Designing a minibinder for an SCP2 sterol-binding domain-containing protein from Chloroflexia

Target sequence: MRVFPFCSRRKSHMSVVSQYYENEVQQVFERMLREAGPEIAAQPDFTTTYHVAGAEGGTYGLRVAQGALSVVPGGILDSDMQIFANVDEWRAGLDVGMAHPFYYYQKRKIDLLKGFRGKVTLELAQPDGEPMQGSLVFGGADDPEVTLRMAADDYLAMMSGRLNGQMAFLTGKLKFEGSLPLLMQLAALNS

Starting binder: QNKELYSKFEKDNLTIITYKVKDNTYIVDIYLKDEDTGDWTANRYYIDADEEDIDAFIDFLISS

Folding the sequences together gives this model.
Amino acid sequence: MRVFPFCSRRKSHMSVVSQYYENEVQQVFERMLREAGPEIAAQPDFTTTYHVAGAEGGTYGLRVAQGALSVVPGGILDSDMQIFANVDEWRAGLDVGMAHPFYYYQKRKIDLLKGFRGKVTLELAQPDGEPMQGSLVFGGADDPEVTLRMAADDYLAMMSGRLNGQMAFLTGKLKFEGSLPLLMQLAALNS
Amino acid sequence: QNKELYSKFEKDNLTIITYKVKDNTYIVDIYLKDEDTGDWTANRYYIDADEEDIDAFIDFLISS
């Protein structure tokens, strides 16, 4: 029996990044939208571009407008927010935190996000691995900038609401370097 | 190292002492009593900021 000569197509390799944005993120958005109140869609249109480094990486844009998501392979020029990470850092950020595709949309913060300009670098320590690092660029601005340093578990606790951001500073769990004004604006954005 | 007291906040389990080192350079010392252990912890921040921005940071730390 010959299986290959008539219907054989060379199978293209899809990266984990391509698989997520092309086949999965729409369902993530639709689930989030079903669980939210109808007023969430009254937020302004916003755009995000993910720049995921490495051979298994890729560049993808997300546009949310009027309660609908569009996926733009290659990214969106002048996105409101840009995320830069390698594949492992990107994967770790998919479920919770500032790099989650709909983090600010879920928090009803898109109006504030569109006025936020600067670069935020995260350096997240892991007990038995190399630190993870990623950056977020808002409004296409590399200046001002701030670097945040904390344990990865403390970051996840903060992003999920289990650790108050004020308490993270008071207990020394959050360290920073760079622009204090940007940090204070970020705290307000993430509140 | 020469530094001048800029401000001090004390309430309940929290003390924040801010020093001015030079123009646009501050040290913020945070002393917090851990309610579980009863021990005081100390954390120090070195901050390059103008006076308006350091005041806003202190206000954020004490707001709640």

All structures and mutation effects described here come from computational prediction, not from measurement.

Step 1. The binder's Asn43 hydrogen-bonds to the backbone of target Leu170 and Thr171, while its helix residues Phe57 and Leu61 both touch target Phe169. What happens when N43W, F57W and L61Y enlarge all three? Prediction: The modelled interface deteriorates sharply, and the binder cannot be placed reliably. Crowding is plausible, but there are no contacts to check.

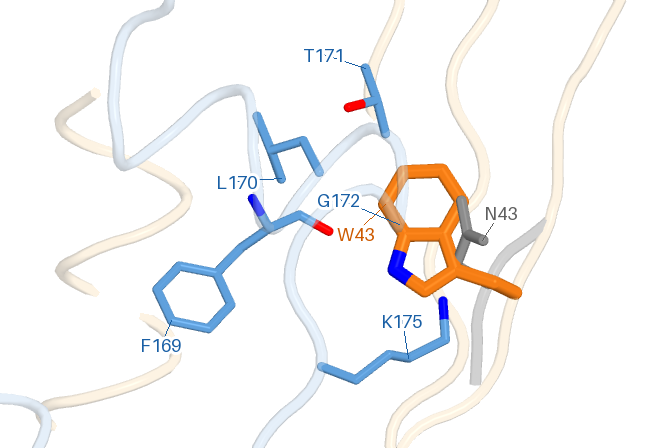
N43W, overlaid on the parent's pose near target Leu170, Thr171 and Gly172, with the old side chain gray, the new one orange and target residues blue. Dashes in these pictures mark polar contacts in a single prediction; the text counts only contacts that most of the models share.

Step 2. Binder Ile30 and Leu61 rest on target Leu170, and binder Phe60 lies against target Gln166, Phe169, Met184 and Ala187. How do I30M, F60I and L61Q fare? Prediction: Predicted binding is far weaker, with no dependable pose. Losing a ring while adding a polar amide may suit this greasy surface poorly.

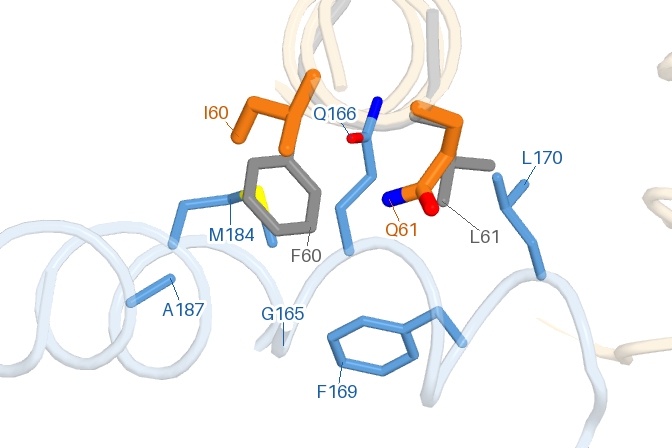
F60I and L61Q, overlaid on the parent's pose near target Gln166, Phe169, Leu170 and Met184.

Step 3. On the binder's sheet, Ile16 grazes target Leu170 and Leu32 packs against it; in the helix, Asp53 meets target Pro181. What do I16T, L32F and D53L do? Prediction: The variant scores below the parent. Thr16 makes no lasting contact, Phe32 adds target Met167 and Thr171, and Leu53 adds target Leu180. Binder Asn43 loses its hydrogen bonds, so the added bulk may shift the sheet.

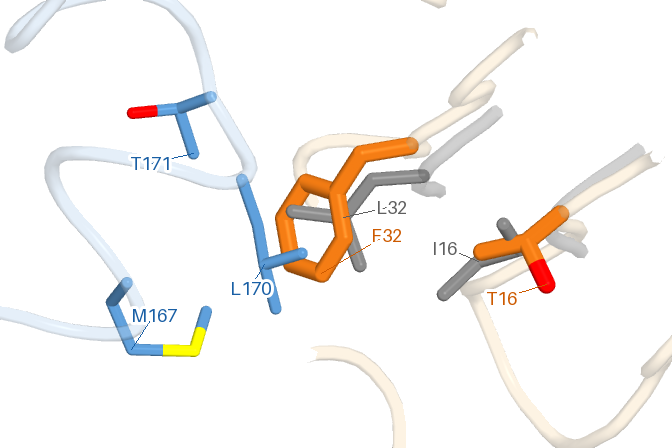
L32F and I16T beside target Met167, Leu170 and Thr171.

Step 4. Binder Ile47 touches target Phe176 and Leu180, with binder Ala49 on Leu180 and Asp53 on target Pro181. Where do I47L, A49M and D53S lead? Prediction: Predicted binding is greatly reduced. Leu47 and Met49 keep the same partners, while Ser53 loses Pro181. That small change hardly explains so large a drop.

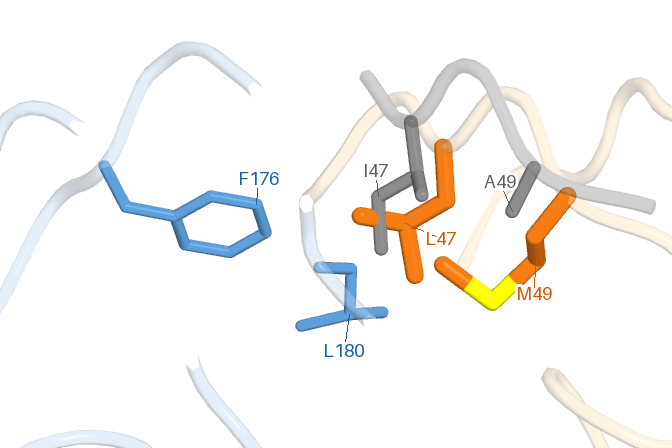
I47L and A49M beside target Phe176 and Leu180.

Step 5. Binder Phe57 spans target Phe169, Leu180 and Met184, while binder Leu32 and Leu61 share target Leu170. What follows from L32W, F57L and L61V? Prediction: The set is predicted to be highly damaging. Trp32 trades Leu170 for target Met167 and Thr171, Leu57 misses Met184, and Val61 loses a backbone hydrogen bond to target Gln166. The smaller helix side chains may underfill the hydrophobic patch.

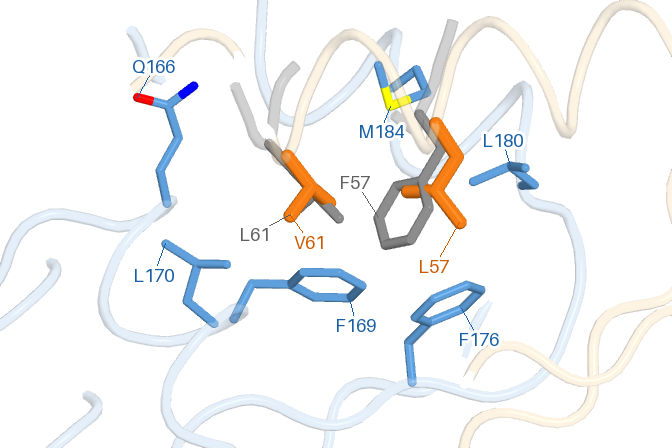
F57L and L61V among target Gln166, Phe169, Leu170, Leu180 and Met184.

Step 6. Binder Phe60 and Leu61 pack on target Phe169 and bond through their backbones to target Gln166, which binder Ile62 only brushes. How does the interface take F60D, L61F and I62E? Prediction: The design scores far below the parent. Asp60 barely reaches Gln166 and target Met184, and Glu62 has no steady partner. Phe61 still packs, but both backbone bonds are gone, as are those of binder Asn43. A short, charged side chain probably cannot replace the ring at 60.

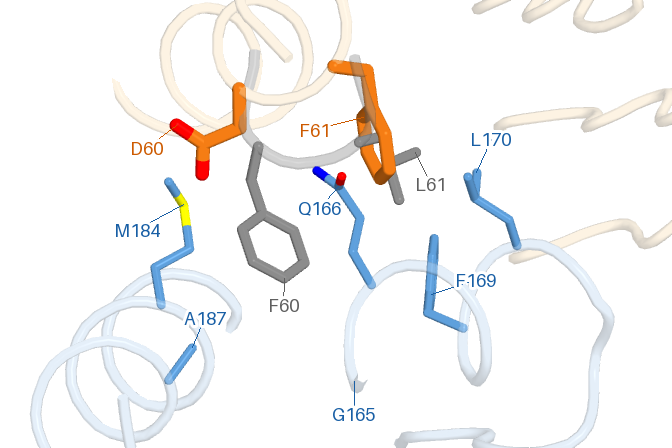
L61F and F60D near target Gln166, Phe169, Leu170 and Met184.

Step 7. Binder Tyr45 packs on target Phe169 and Phe176 and hydrogen-bonds to the backbone of Phe169 and Leu174. Binder Ile62 skims target Gln166, and Ser63 makes a backbone bond to it. What comes of Y45W, I62L and S63H? Prediction: Predicted binding is much weaker. His63 keeps its bond and Leu62 loses touch. Trp45 packs more widely but forms neither of tyrosine's bonds, and binder Phe57 and Leu61 leave Phe169, suggesting that the larger ring disturbs its neighbours.

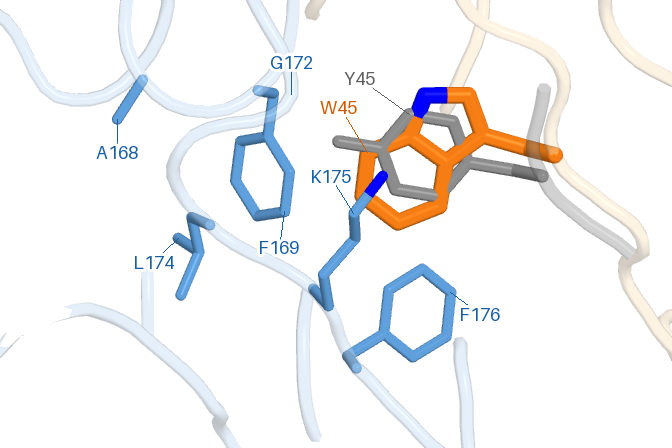
Y45W beside target Phe169, Leu174, Lys175 and Phe176.

Step 8. Binder Leu32 sits on target Leu170, Ile54 grazes target Leu180, and Phe60 covers the patch around target Met184. What if L32V, I54V and F60N shrink all three? Prediction: The modelled interface deteriorates badly. Both valines keep their contacts, but Asn60 retains only its backbone bond to target Gln166, and binder Asn43 and Tyr45 each lose a bond. The missing ring is again the likeliest cause.

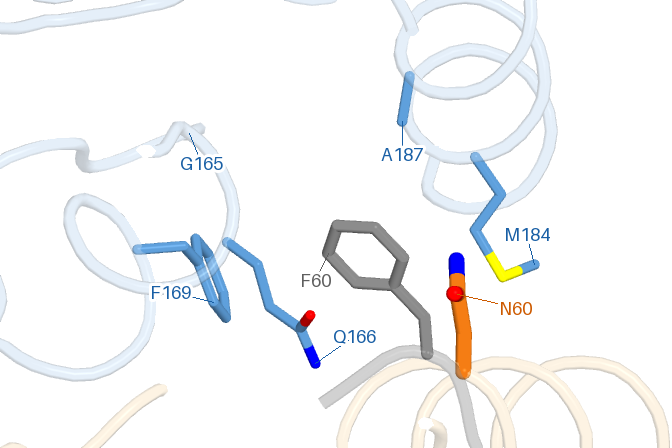
F60N near target Gln166, Phe169, Met184 and Ala187.

Step 9. Binder Leu14 and Ile30 both press on target Leu170, and Phe57 sits among hydrophobic target side chains. How do the conservative mutations L14V, I30L and F57Y turn out? Prediction: They are predicted to be severely damaging, and no trustworthy pose emerges. A hydroxyl at 57 might lack a partner, though altered packing on Leu170 could equally be responsible.

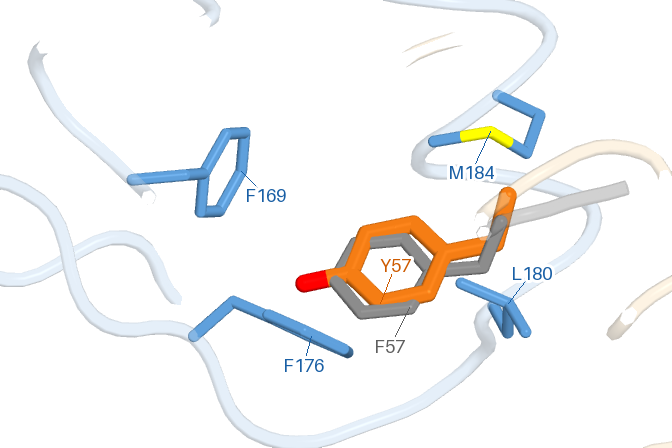
F57Y with target Phe169, Phe176, Leu180 and Met184.

Step 10. The parent still has Ile30 and Leu32 on target Leu170, and Phe57 on target Phe169, Leu180 and Met184. What is the effect of I30T, L32Y and F57W? Prediction: Predicted binding is reduced. Thr30 stays on Leu170, Tyr32 adds target Met167 and Thr171, and Trp57 adds target Phe176 and Leu183. Binder Asn43 and Ser63 gain hydrogen bonds, but Asn43 and Tyr45 each lose one to the target backbone. Broader contact apparently does not ensure a better fit.

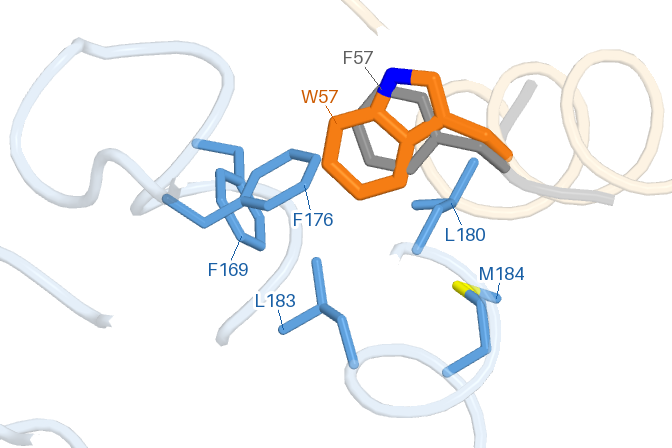
F57W among target Phe169, Phe176, Leu180, Leu183 and Met184.

Step 11. Binder Leu32 and Phe57 make hydrophobic contacts with target Leu170 and Phe169 respectively, while Ile62 hardly meets target Gln166. How does a variant with L32F, F57D and I62L compare? Prediction: It scores far below the parent and has no credible pose. The main suspect is Asp57, since burying a charge among nonpolar side chains is costly.

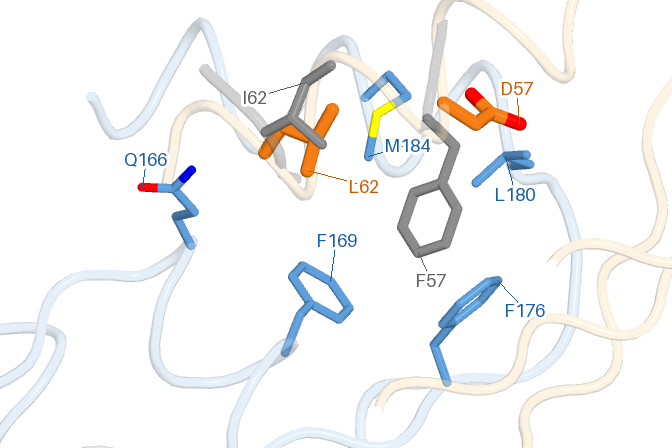
F57D and I62L, overlaid on the parent's pose near target Gln166, Phe169, Leu180 and Met184.

Step 12. Binder Leu32 touches target Leu170, Tyr45 bonds to the backbone of target Phe169 and Leu174, and Ser63 bonds to target Gln166. What do L32E, Y45F and S63G bring? Prediction: Predicted binding is much weaker. Glu32 and Gly63 make only glancing contact. Phe45 still packs but, lacking a hydroxyl, forms neither bond. Together with step 7, this suggests that the hydroxyl matters, although neither step tests it alone.

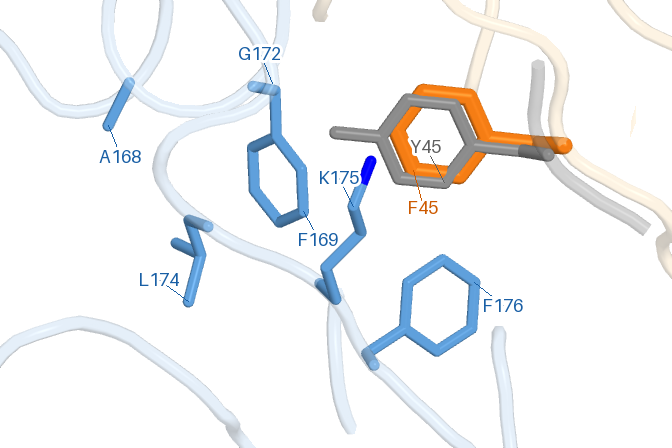
Y45F beside target Phe169, Leu174 and Phe176.

Step 13. Binder Ile16 grazes target Leu170, Phe60 packs between target Gln166 and Met184, and the backbone of Ser63 bonds to Gln166. What happens with I16V, F60Y and S63A? Prediction: Predicted binding is improved, and this variant becomes the parent. Val16 loses its faint contact and Ala63 keeps its bond. Tyr60 preserves the ring's packing and adds a hydrogen bond to the Gln166 backbone, a plausible source of the gain, though the three mutations came together.

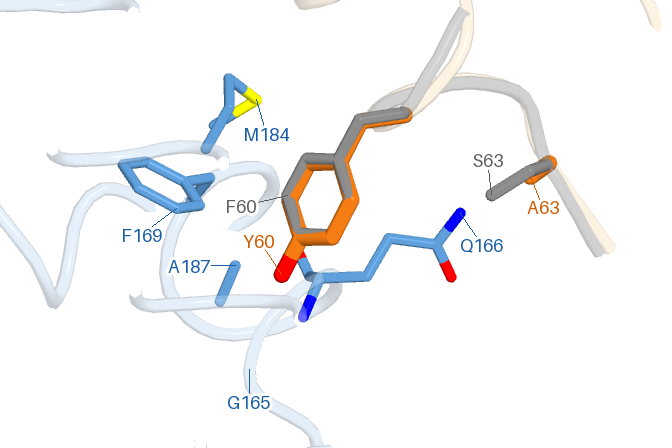
F60Y and S63A near target Gln166, Phe169, Met184 and Ala187.

Step 14. Binder Asn43 bonds to the backbone of target Leu170 and Thr171 and packs on Gly172, whereas binder Tyr46 and Ile58 have no steady target contact. How do N43A, Y46D and I58V perform? Prediction: The modelled interface improves, and all three are carried forward. Ala43 only brushes the target, and Asp46 and Val58 stay clear of it. The contacts do not explain the gain, but Asn43's bonds appear dispensable, so their loss may not account for the earlier drops.

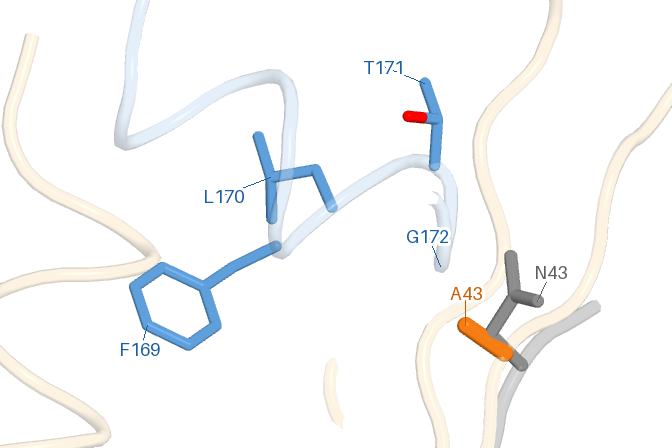
N43A facing target Phe169, Leu170, Thr171 and Gly172.

Step 15. Binder Ala42 and Glu52 have no lasting target partner, and Ala63 makes a backbone bond to target Gln166. What do A42T, E52K and A63S do? Prediction: Predicted binding is essentially unchanged, so the parent stays. Thr42 and Lys52 remain off the interface, and Ser63 adds a side-chain bond to Gln166. Such a bond near the chain's end may be worth little, as water can compete for it.

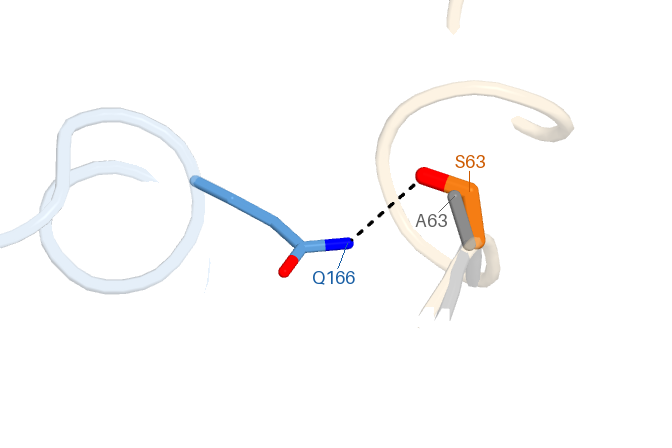
A63S beside target Gln166.

Step 16. Binder Ala43 lightly touches target Phe169 through Gly172, Ile62 skims target Gln166, and Ala63 bonds to it. What results from A43M, I62V and A63V? Prediction: The variant scores far below the parent. Met43 packs on Gly172, but Val62 loses contact, Val63 loses the backbone bond, and binder Ala49 leaves target Leu180. Bulk at 43 or branching at 63 may unsettle the fit.

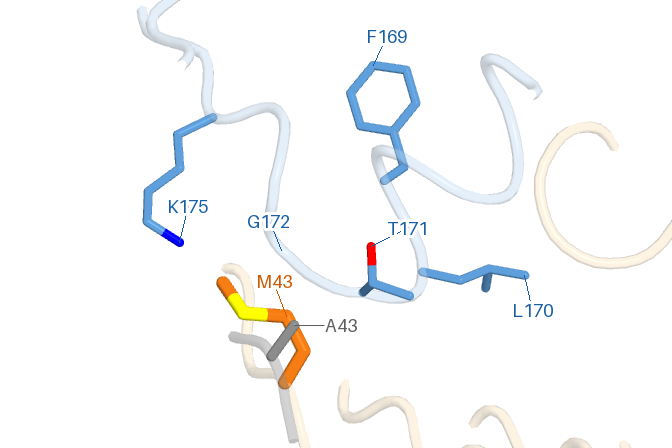
A43M near target Leu170, Thr171, Gly172 and Lys175.

The best design comes from step 14. It carries I16V, N43A, Y46D, I58V, F60Y and S63A, scores above the starting binder, and has a confidently predicted interface.

Final binder: QNKELYSKFEKDNLTVITYKVKDNTYIVDIYLKDEDTGDWTAARYDIDADEEDIDAFVDYLIAS

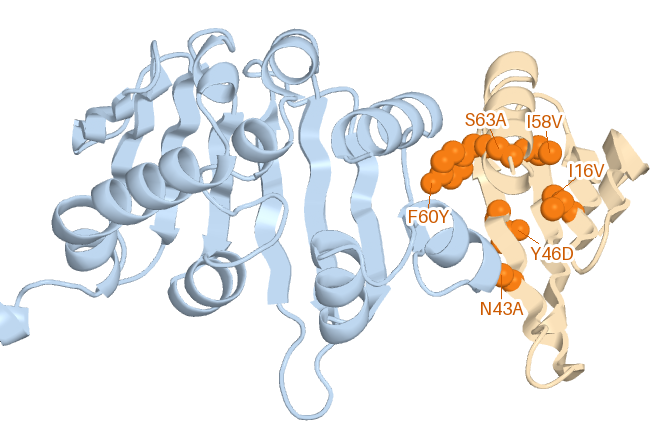
The final complex, with the target pale blue, the binder pale orange and side chains that differ from the start as orange spheres.

The predictions favor a binder that covers the target's hydrophobic patch and anchors to its exposed backbone. Binder Phe57 supplies a nonpolar ring for target Phe169, Leu180 and Met184. Binder Tyr45 and Tyr60 each combine ring packing on Phe169 with a hydroxyl that can reach the target backbone, at Phe169 and Leu174 for Tyr45 and at Gln166 for Tyr60. Aliphatic side chains at binder positions 14, 30 and 61 cover target Leu170, while binder Ile47, Ala49 and Asp53 meet target Phe176, Leu180 and Pro181 respectively. The binder backbone at 60, 61 and 63 holds target Gln166.

Small residues are favored at binder positions 43 (alanine) and 63 (alanine or serine). The predictions argue against charge or lost aromatic rings at 57 and 60, against replacing Tyr45, and against large rings at 32 or bulk at 43. Because every step combined mutations, these preferences are inferred from patterns and are not established for any single position.